# Mutating a nanobody against a bacterial SCP2 domain-containing protein

The target is a bacterial SCP2 domain-containing protein: MASITHDLIEIAYKRFVEELPALEKLRLVARLELRGRGDVQVFRVSAPGPEISKGEPEDSRIEISVPRADFNDLADADLEHWHAAFEHGVVRVGGDPGVIRLLGGVIAKHEARTKLKKGR

The starting nanobody, numbered sequentially along its chain: EVQLVESGGGLVQTGDSLRLSCAASGSISSLVFAAWFRQAPGKQRELVARVFKFGTIEYADFAKVRFTISRDTAKQTVYLQMSSLRPEDTAVYYCAVYIGDRYYWGQGTQVTVSS

Co-folded model of the target and the binder:
């Protein structure tokens, strides 16, 4: 099923992997929740791939919740934009605390490296 | 309300190049992507190329080598550079933008490639 939402999830995944290749090695399964006006769509998104299916996953270790309009606006954005959306409360992240800490470490290393490149 | 106007179509010969332009009236700063579609007689409208808000580009397989989509954000204009045109490229070419959860379409510009 090739919906626009499916295409956007696929693009977001590819953009994350481009900036954070280590994510595919973690073999994570995410519950992606897209909040609309009066409805919620839930997707299972797994690395590598991505494999994308609609519905509640039984095996997710991380949960990501974003308003649908904001997800559409962010879909092909870089990690800096996604991180800013998280800091402003637009993107919510939950799930296994160990996985969240691991991802936080990976992102922090990436941001430090990115700041060095921009500062040059 | 967004309105899109295509230009640049016409009759050309096999091997020629054309550049299609699509000018937007009304703001498209909130687009998810801009796209070119085409529709040949008796066929369904098909995606040619699209460019997402932050610059990610996707092409249909037939367009990957010969066509280039681009955007001028300041002018709110989307382009399709077509090269090495073939009779099979004959179609009405439509500009589109995807905003919110719907498309906005231009009226189309005819491209005819003679053998």
């Amino acid at each position: 099923m090739a919906s626009i939402t499916h295409d956007l999830i696929e693009i977001a995944y590819k953009r994350f992997v481009e900036e954070l290749p280590a994510l595919e090695k973690l073999r994570l399964v995410a519950r992606l929740e897209l909040r609309g006006r009066g409805d919620v769509q839930v997707f299972r998104v797994s690395a590598p791939g991505p494999e994308i299916s609609k519905g509640e996953p039984e095996d997710s270790r991380i949960e990501i919740s974003v308003p649908r309009a904001d997800f559409n606006d962010l879909a092909d954005a870089d990690l800096e934009h996604w991180h800013a959306a998280f800091e402003h409360g637009v993107v919510r992240v939950g799930g296994d605390p160990g996985v969240i800490r691991l991802l936080g470490g990976v992102i922090a290393k990436h941001e430090a490296r990115t700041k060095l490149k921009k500062g040059r | 309300e967004v309105q899109l106007v295509e230009s640049g179509g016409g009759l050309v010969q096999t091997g020629d190049s054309l550049r299609l332009s699509c000018a937007a009236s009304g703001s498209i700063s909130s687009l998810v992507f801009a796209a070119w579609f085409r529709q040949a007689p008796g066929k369904q409208r098909e995606l040619v190329a699209r460019v997402f808000k932050f610059g990610t580009i996707e092409y249909a397989d037939f367009a990957k080598v010969r066509f280039t989509i681009s955007r001028d954000t300041a002018k709110q204009t989307v382009y399709l550079q077509m090269s090495s045109l073939r009779p099979e490229d004959t179609a009405v070419y439509y500009c589109a933008v995807y905003i919110g959860d719907r498309y906005y379409w231009g009226q189309g510009t005819q491209v005819t490639v003679s053998s």

All structures and binding changes here are computational predictions, not experimental observations.

1. What happens if the starting nanobody, our first template, takes V32L in CDR1 and F54L in CDR2? The candidate ranks far lower. In the template, V32 rests against the target's L8 and N72, while F54 lies across D76, A77 and H81 and makes a backbone hydrogen bond to D76. The double mutant has no reliable placement on the target. Leucine may crowd one site or underfill the other, but the effects cannot be separated.

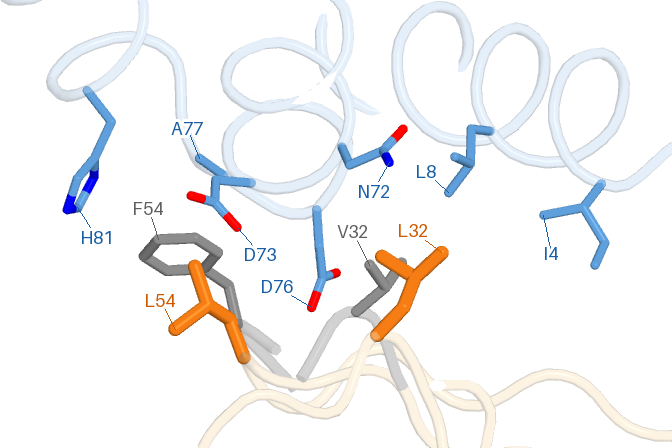
V32L/F54L near target L8, N72, D76, A77 and H81, with old side chains gray, new ones orange and target residues blue. Throughout, dashed lines are the polar contacts of just the one model drawn; the text goes by what most predictions agree on, which may be fewer bonds.

2. How does R50E/Y103F, spanning CDR2 and CDR3, compare? It is predicted to weaken binding greatly, leaving no convincing pose. R50 forms a salt bridge with the target's D7, and Y103 only grazes I4. Putting a negative charge opposite an aspartate is the likelier culprit, though this pair alone cannot establish that.

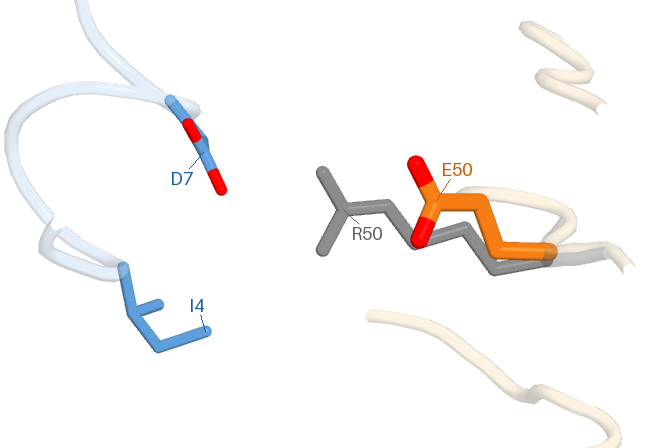
R50E, overlaid on the template's pose, with target I4 and D7.

3. What about two lysines, S30K in CDR1 and T56K in CDR2? The predicted effect is negative. Position 30 brushes the target's D73 either way. K56 touches I11 and D76 but loses the hydrogen bonds that T56 makes to D76, including the backbone one. That loss may outweigh a salt bridge gained elsewhere, between the binder's D101 and the target's R68.

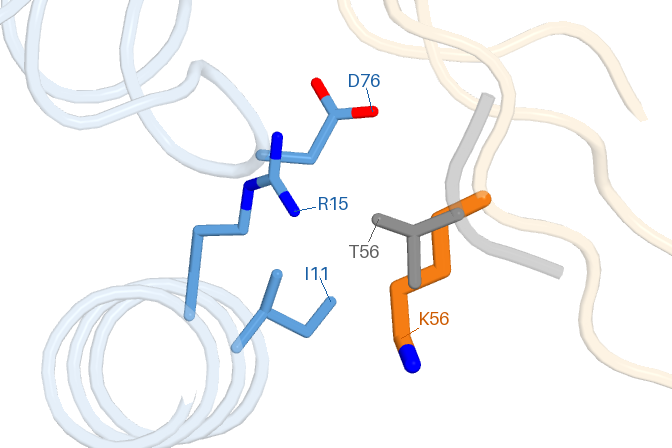
T56K with target I11, R15 and D76.

4. Can a neutral side chain serve in CDR2, as in R50N? This candidate ranks far lower, and the model cannot place it with confidence. Asparagine lacks both the charge and the reach that arginine brings to the target's D7. Removing the salt bridge thus seems costly even without adding repulsion.

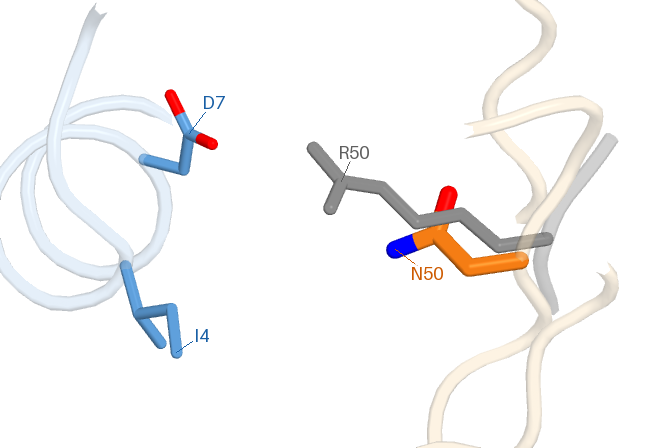
R50N with target I4 and D7.

5. What follows from R50D/F52H, both in CDR2? The predicted effect is strongly negative, with no dependable pose. Aspartate would face the like charge of the target's D7. Histidine keeps a ring where F52 nestles against L8, I11 and D76, but a smaller, more polar one. Either mutation could be responsible.

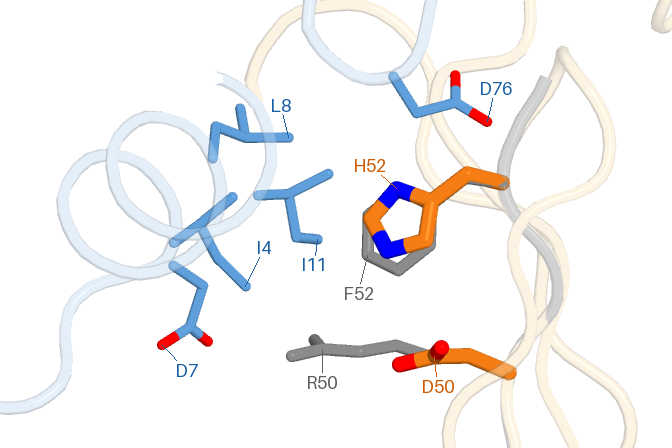
R50D/F52H, overlaid on the template's pose, with target I4, D7, L8, I11 and D76.

6. Does shortening a CDR2 side chain with E58D matter? The rank is essentially unchanged, so the template keeps E58. Glutamate only skims the target's I11, and aspartate makes no lasting contact. So marginal a touch apparently contributes little.

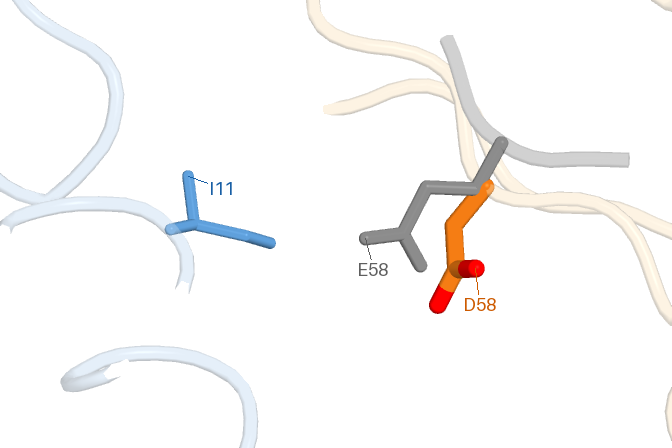
E58D with target I11.

7. What does Y103F in CDR3 do by itself? It ranks higher and becomes the template. Where tyrosine grazes the target's I4, phenylalanine settles against it. Without the hydroxyl, the ring is plausibly a better partner for this hydrophobic helix residue. The result also points to R50E as the problem in candidate 2.

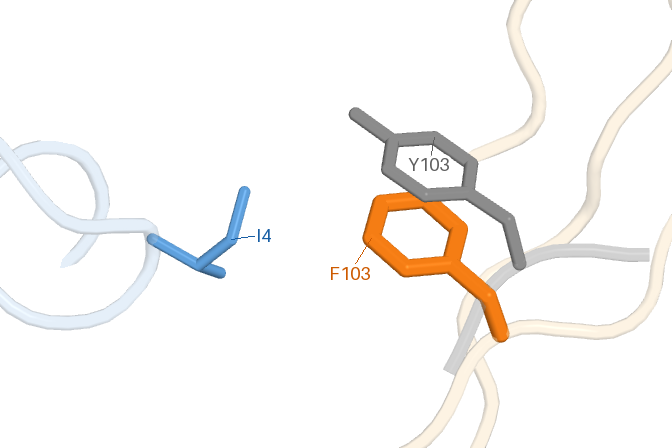
Y103F with target I4.

8. And if an acidic CDR3 side chain grows by one carbon, with D101E? The mutation is predicted to strengthen binding and is carried forward. D101 makes only glancing contact with the target's R68 and N72, whereas E101 lies against R68 and forms a salt bridge with it. The charge is the same, so the gain probably comes from reach.

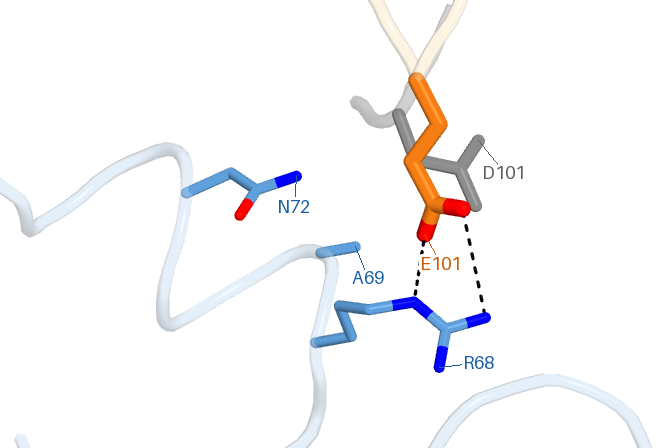
D101E with target R68, A69 and N72.

9. How does Y98F, removing another CDR3 hydroxyl, fare? The predicted effect is neutral, and Y98 stays. Either ring sits against the target's I4. Elsewhere, the binder's V32 loses its contact with L8, and its F33 loses I4. Unlike Y103, this tyrosine is already well seated, so there may be little to gain.

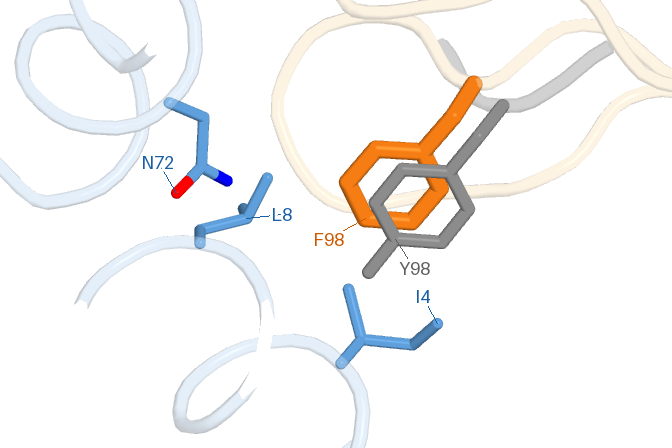
Y98F with target I4, L8 and N72.

10. What comes of pairing F54Q in CDR2 with E101W in CDR3? The candidate ranks far lower and finds no trustworthy pose. Glutamine replaces the ring lying on the target's D76, A77 and H81, while tryptophan removes the charge that pairs with R68. With two contact sites altered, neither mutation can be singled out.

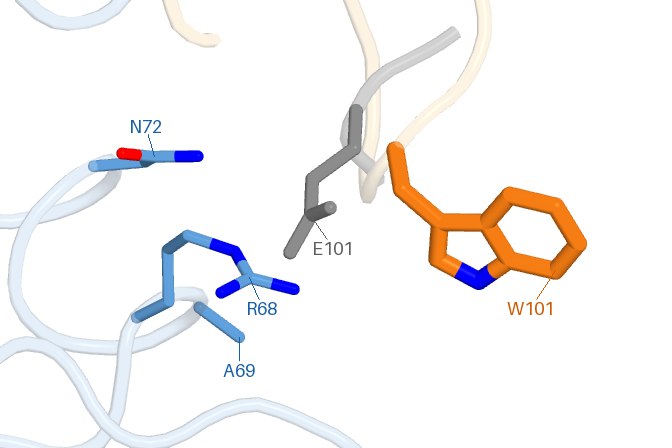
E101W, overlaid on the template's pose, with target R68, A69 and N72.

11. How does a positive charge do in CDR2, with F52R? Binding is predicted to weaken sharply, and the placement becomes uncertain. Although F52 touches the target's acidic D76, its other partners are the hydrophobic L8 and I11. Burying a charge against them probably costs more than the aspartate can repay.

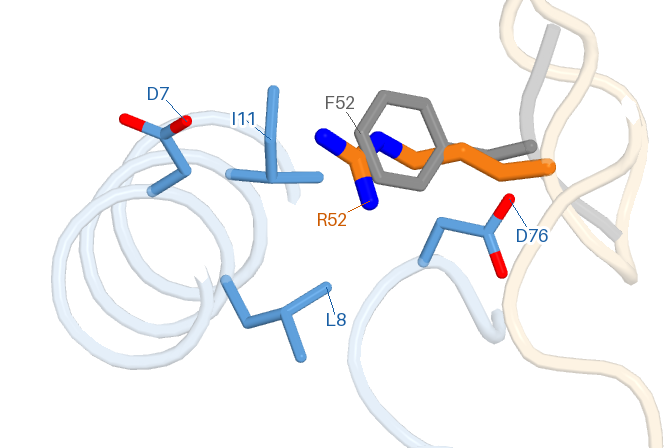
F52R with target D7, L8, I11 and D76.

12. What if F54N in CDR2 is combined with F103I in CDR3? The predicted effect is large and negative, and no credible complex emerges. The binder gives up two rings, one on the target's D76, A77 and H81 and one on I4. Asparagine is small and polar, and isoleucine is hydrophobic but branched. Their separate effects are unknown.

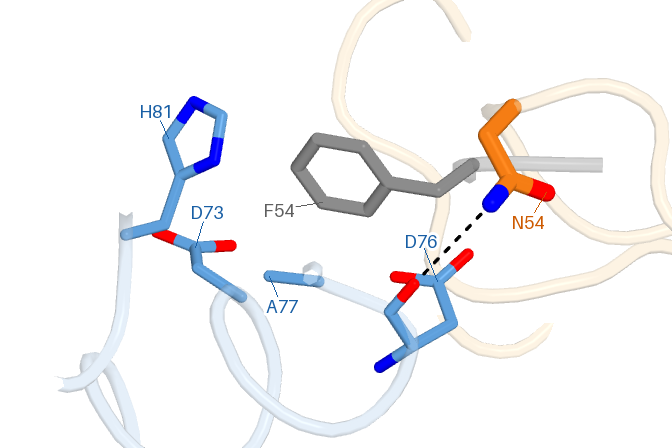
F54N with target D73, D76, A77 and H81.

13. Where does L31F/K53R, in CDR1 and CDR2, land? It ranks higher, and both mutations join the template. Position 31 makes no persistent target contact before or after. K53 just brushes the target's D73 and D76, while R53 rests on D73, forms a salt bridge with it and makes a backbone hydrogen bond to D76. Arginine's longer reach and broad charged tip offer a likely explanation, though L31F could contribute indirectly.

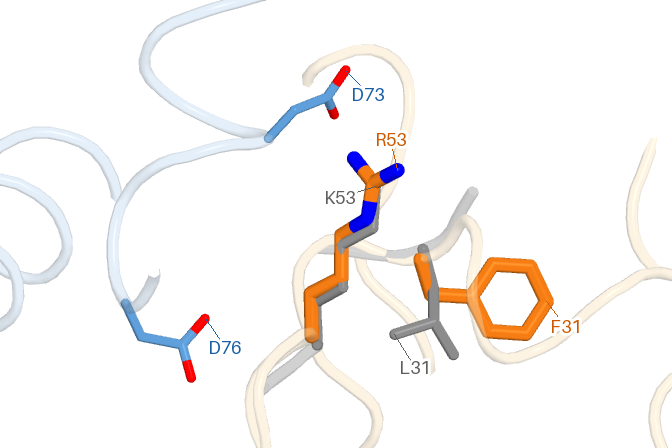
L31F/K53R with target D73 and D76.

14. What does adding a small CDR3 side chain, G100S, change? The candidate ranks about level with the template, which keeps G100. Neither residue holds a contact with the target, consistent with the neutral result.

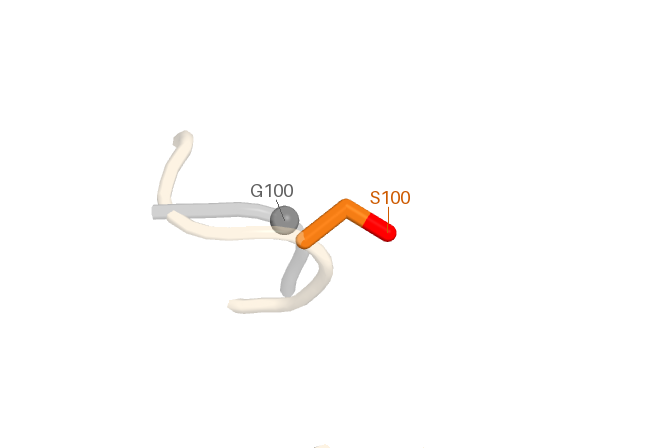
G100S, with no target residue close enough to be drawn.

15. Does lysine behave differently from arginine in CDR2, with F52K? It too ranks far lower, without a well-defined pose. Lysine's slim, charged chain seems no better a substitute for the flat hydrophobic face that F52 presents to the target's L8 and I11.

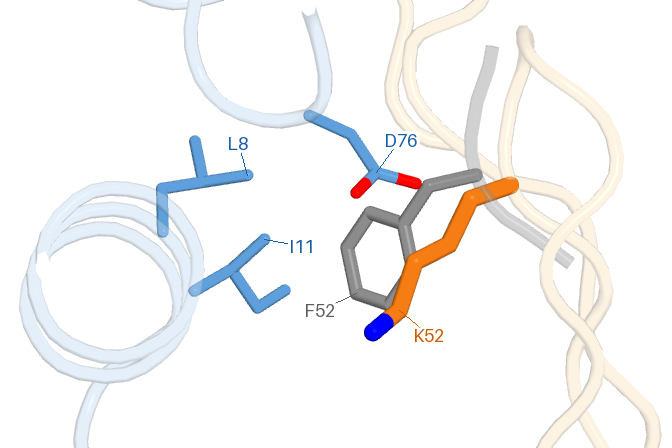
F52K with target L8, I11 and D76.

16. Is a small hydrophobic residue enough in CDR2, as in F54V? The mutation is predicted to weaken binding severely, and the pose is no longer reliable. Valine is probably too short to span the target's D76, A77 and H81. Here the cost can be assigned to position 54 alone, and it fits the paired results with leucine, glutamine and asparagine, which also lack the ring.

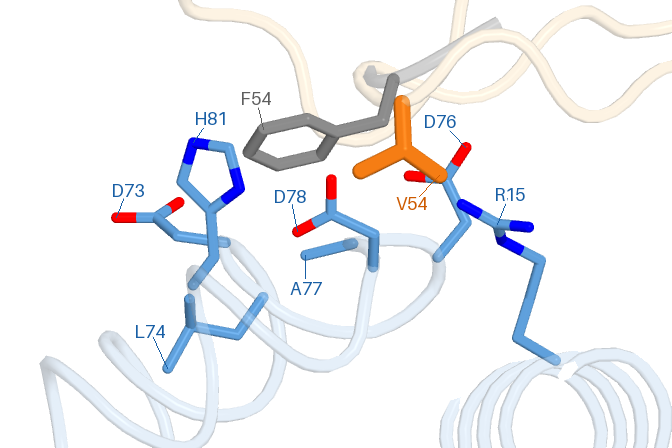
F54V, overlaid on the template's pose, with nearby target residues including D76, A77 and H81.

17. What about an uncharged polar residue in CDR2, with F52Q? It ranks lower, though by less than the charged replacements. Q52 still meets the target's I11 and D76 but loses L8. Nearby, the binder's R50 fits less closely against D7, R53 loses its backbone hydrogen bond to D76, and E58 leaves I11. The ring therefore appears to help seat its neighbors as well.

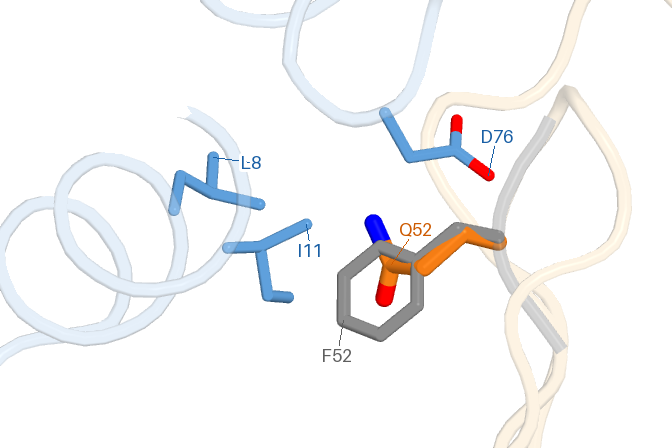
F52Q with target L8, I11 and D76.

The best design is candidate 13, which carries L31F/K53R/D101E/Y103F, ranks far higher than the start and has a confidently modelled interface: EVQLVESGGGLVQTGDSLRLSCAASGSISSFVFAAWFRQAPGKQRELVARVFRFGTIEYADFAKVRFTISRDTAKQTVYLQMSSLRPEDTAVYYCAVYIGERFYWGQGTQVTVSS

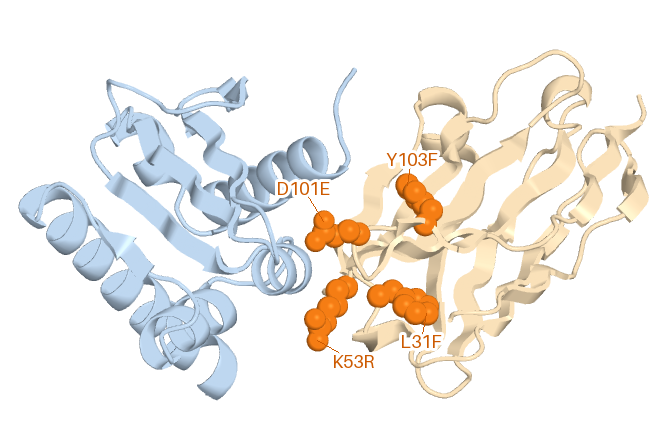
The final complex, with the target pale blue, the binder pale orange and side chains that differ from the start as orange spheres.

What does this target want from a binder? The predictions favor hydrophobic cover for the helical residues I4, L8 and I11. The binder's F52 covers L8 and I11, V32 adds to L8, and F33, Y98 and F103 gather around I4. Phenylalanine is preferred to tyrosine at 103, while either serves at 98.

At the target's D76–A77 loop, the predictions favor the ring of F54, which also reaches H81. Binder residues 53 through 56 hold D76 with backbone hydrogen bonds, and T56 adds a further hydrogen bond.

Opposite the target's charges, the favored side chains are long and complementary: R50 for D7, E101 for R68 and probably R53 for D73. The changes to avoid are losing the positive charge at 50, putting polar or charged residues at 52, removing the ring at 54 and, less certainly, placing lysine at 56. Positions 58 and 100 tolerate the small changes tried, with no predicted gain.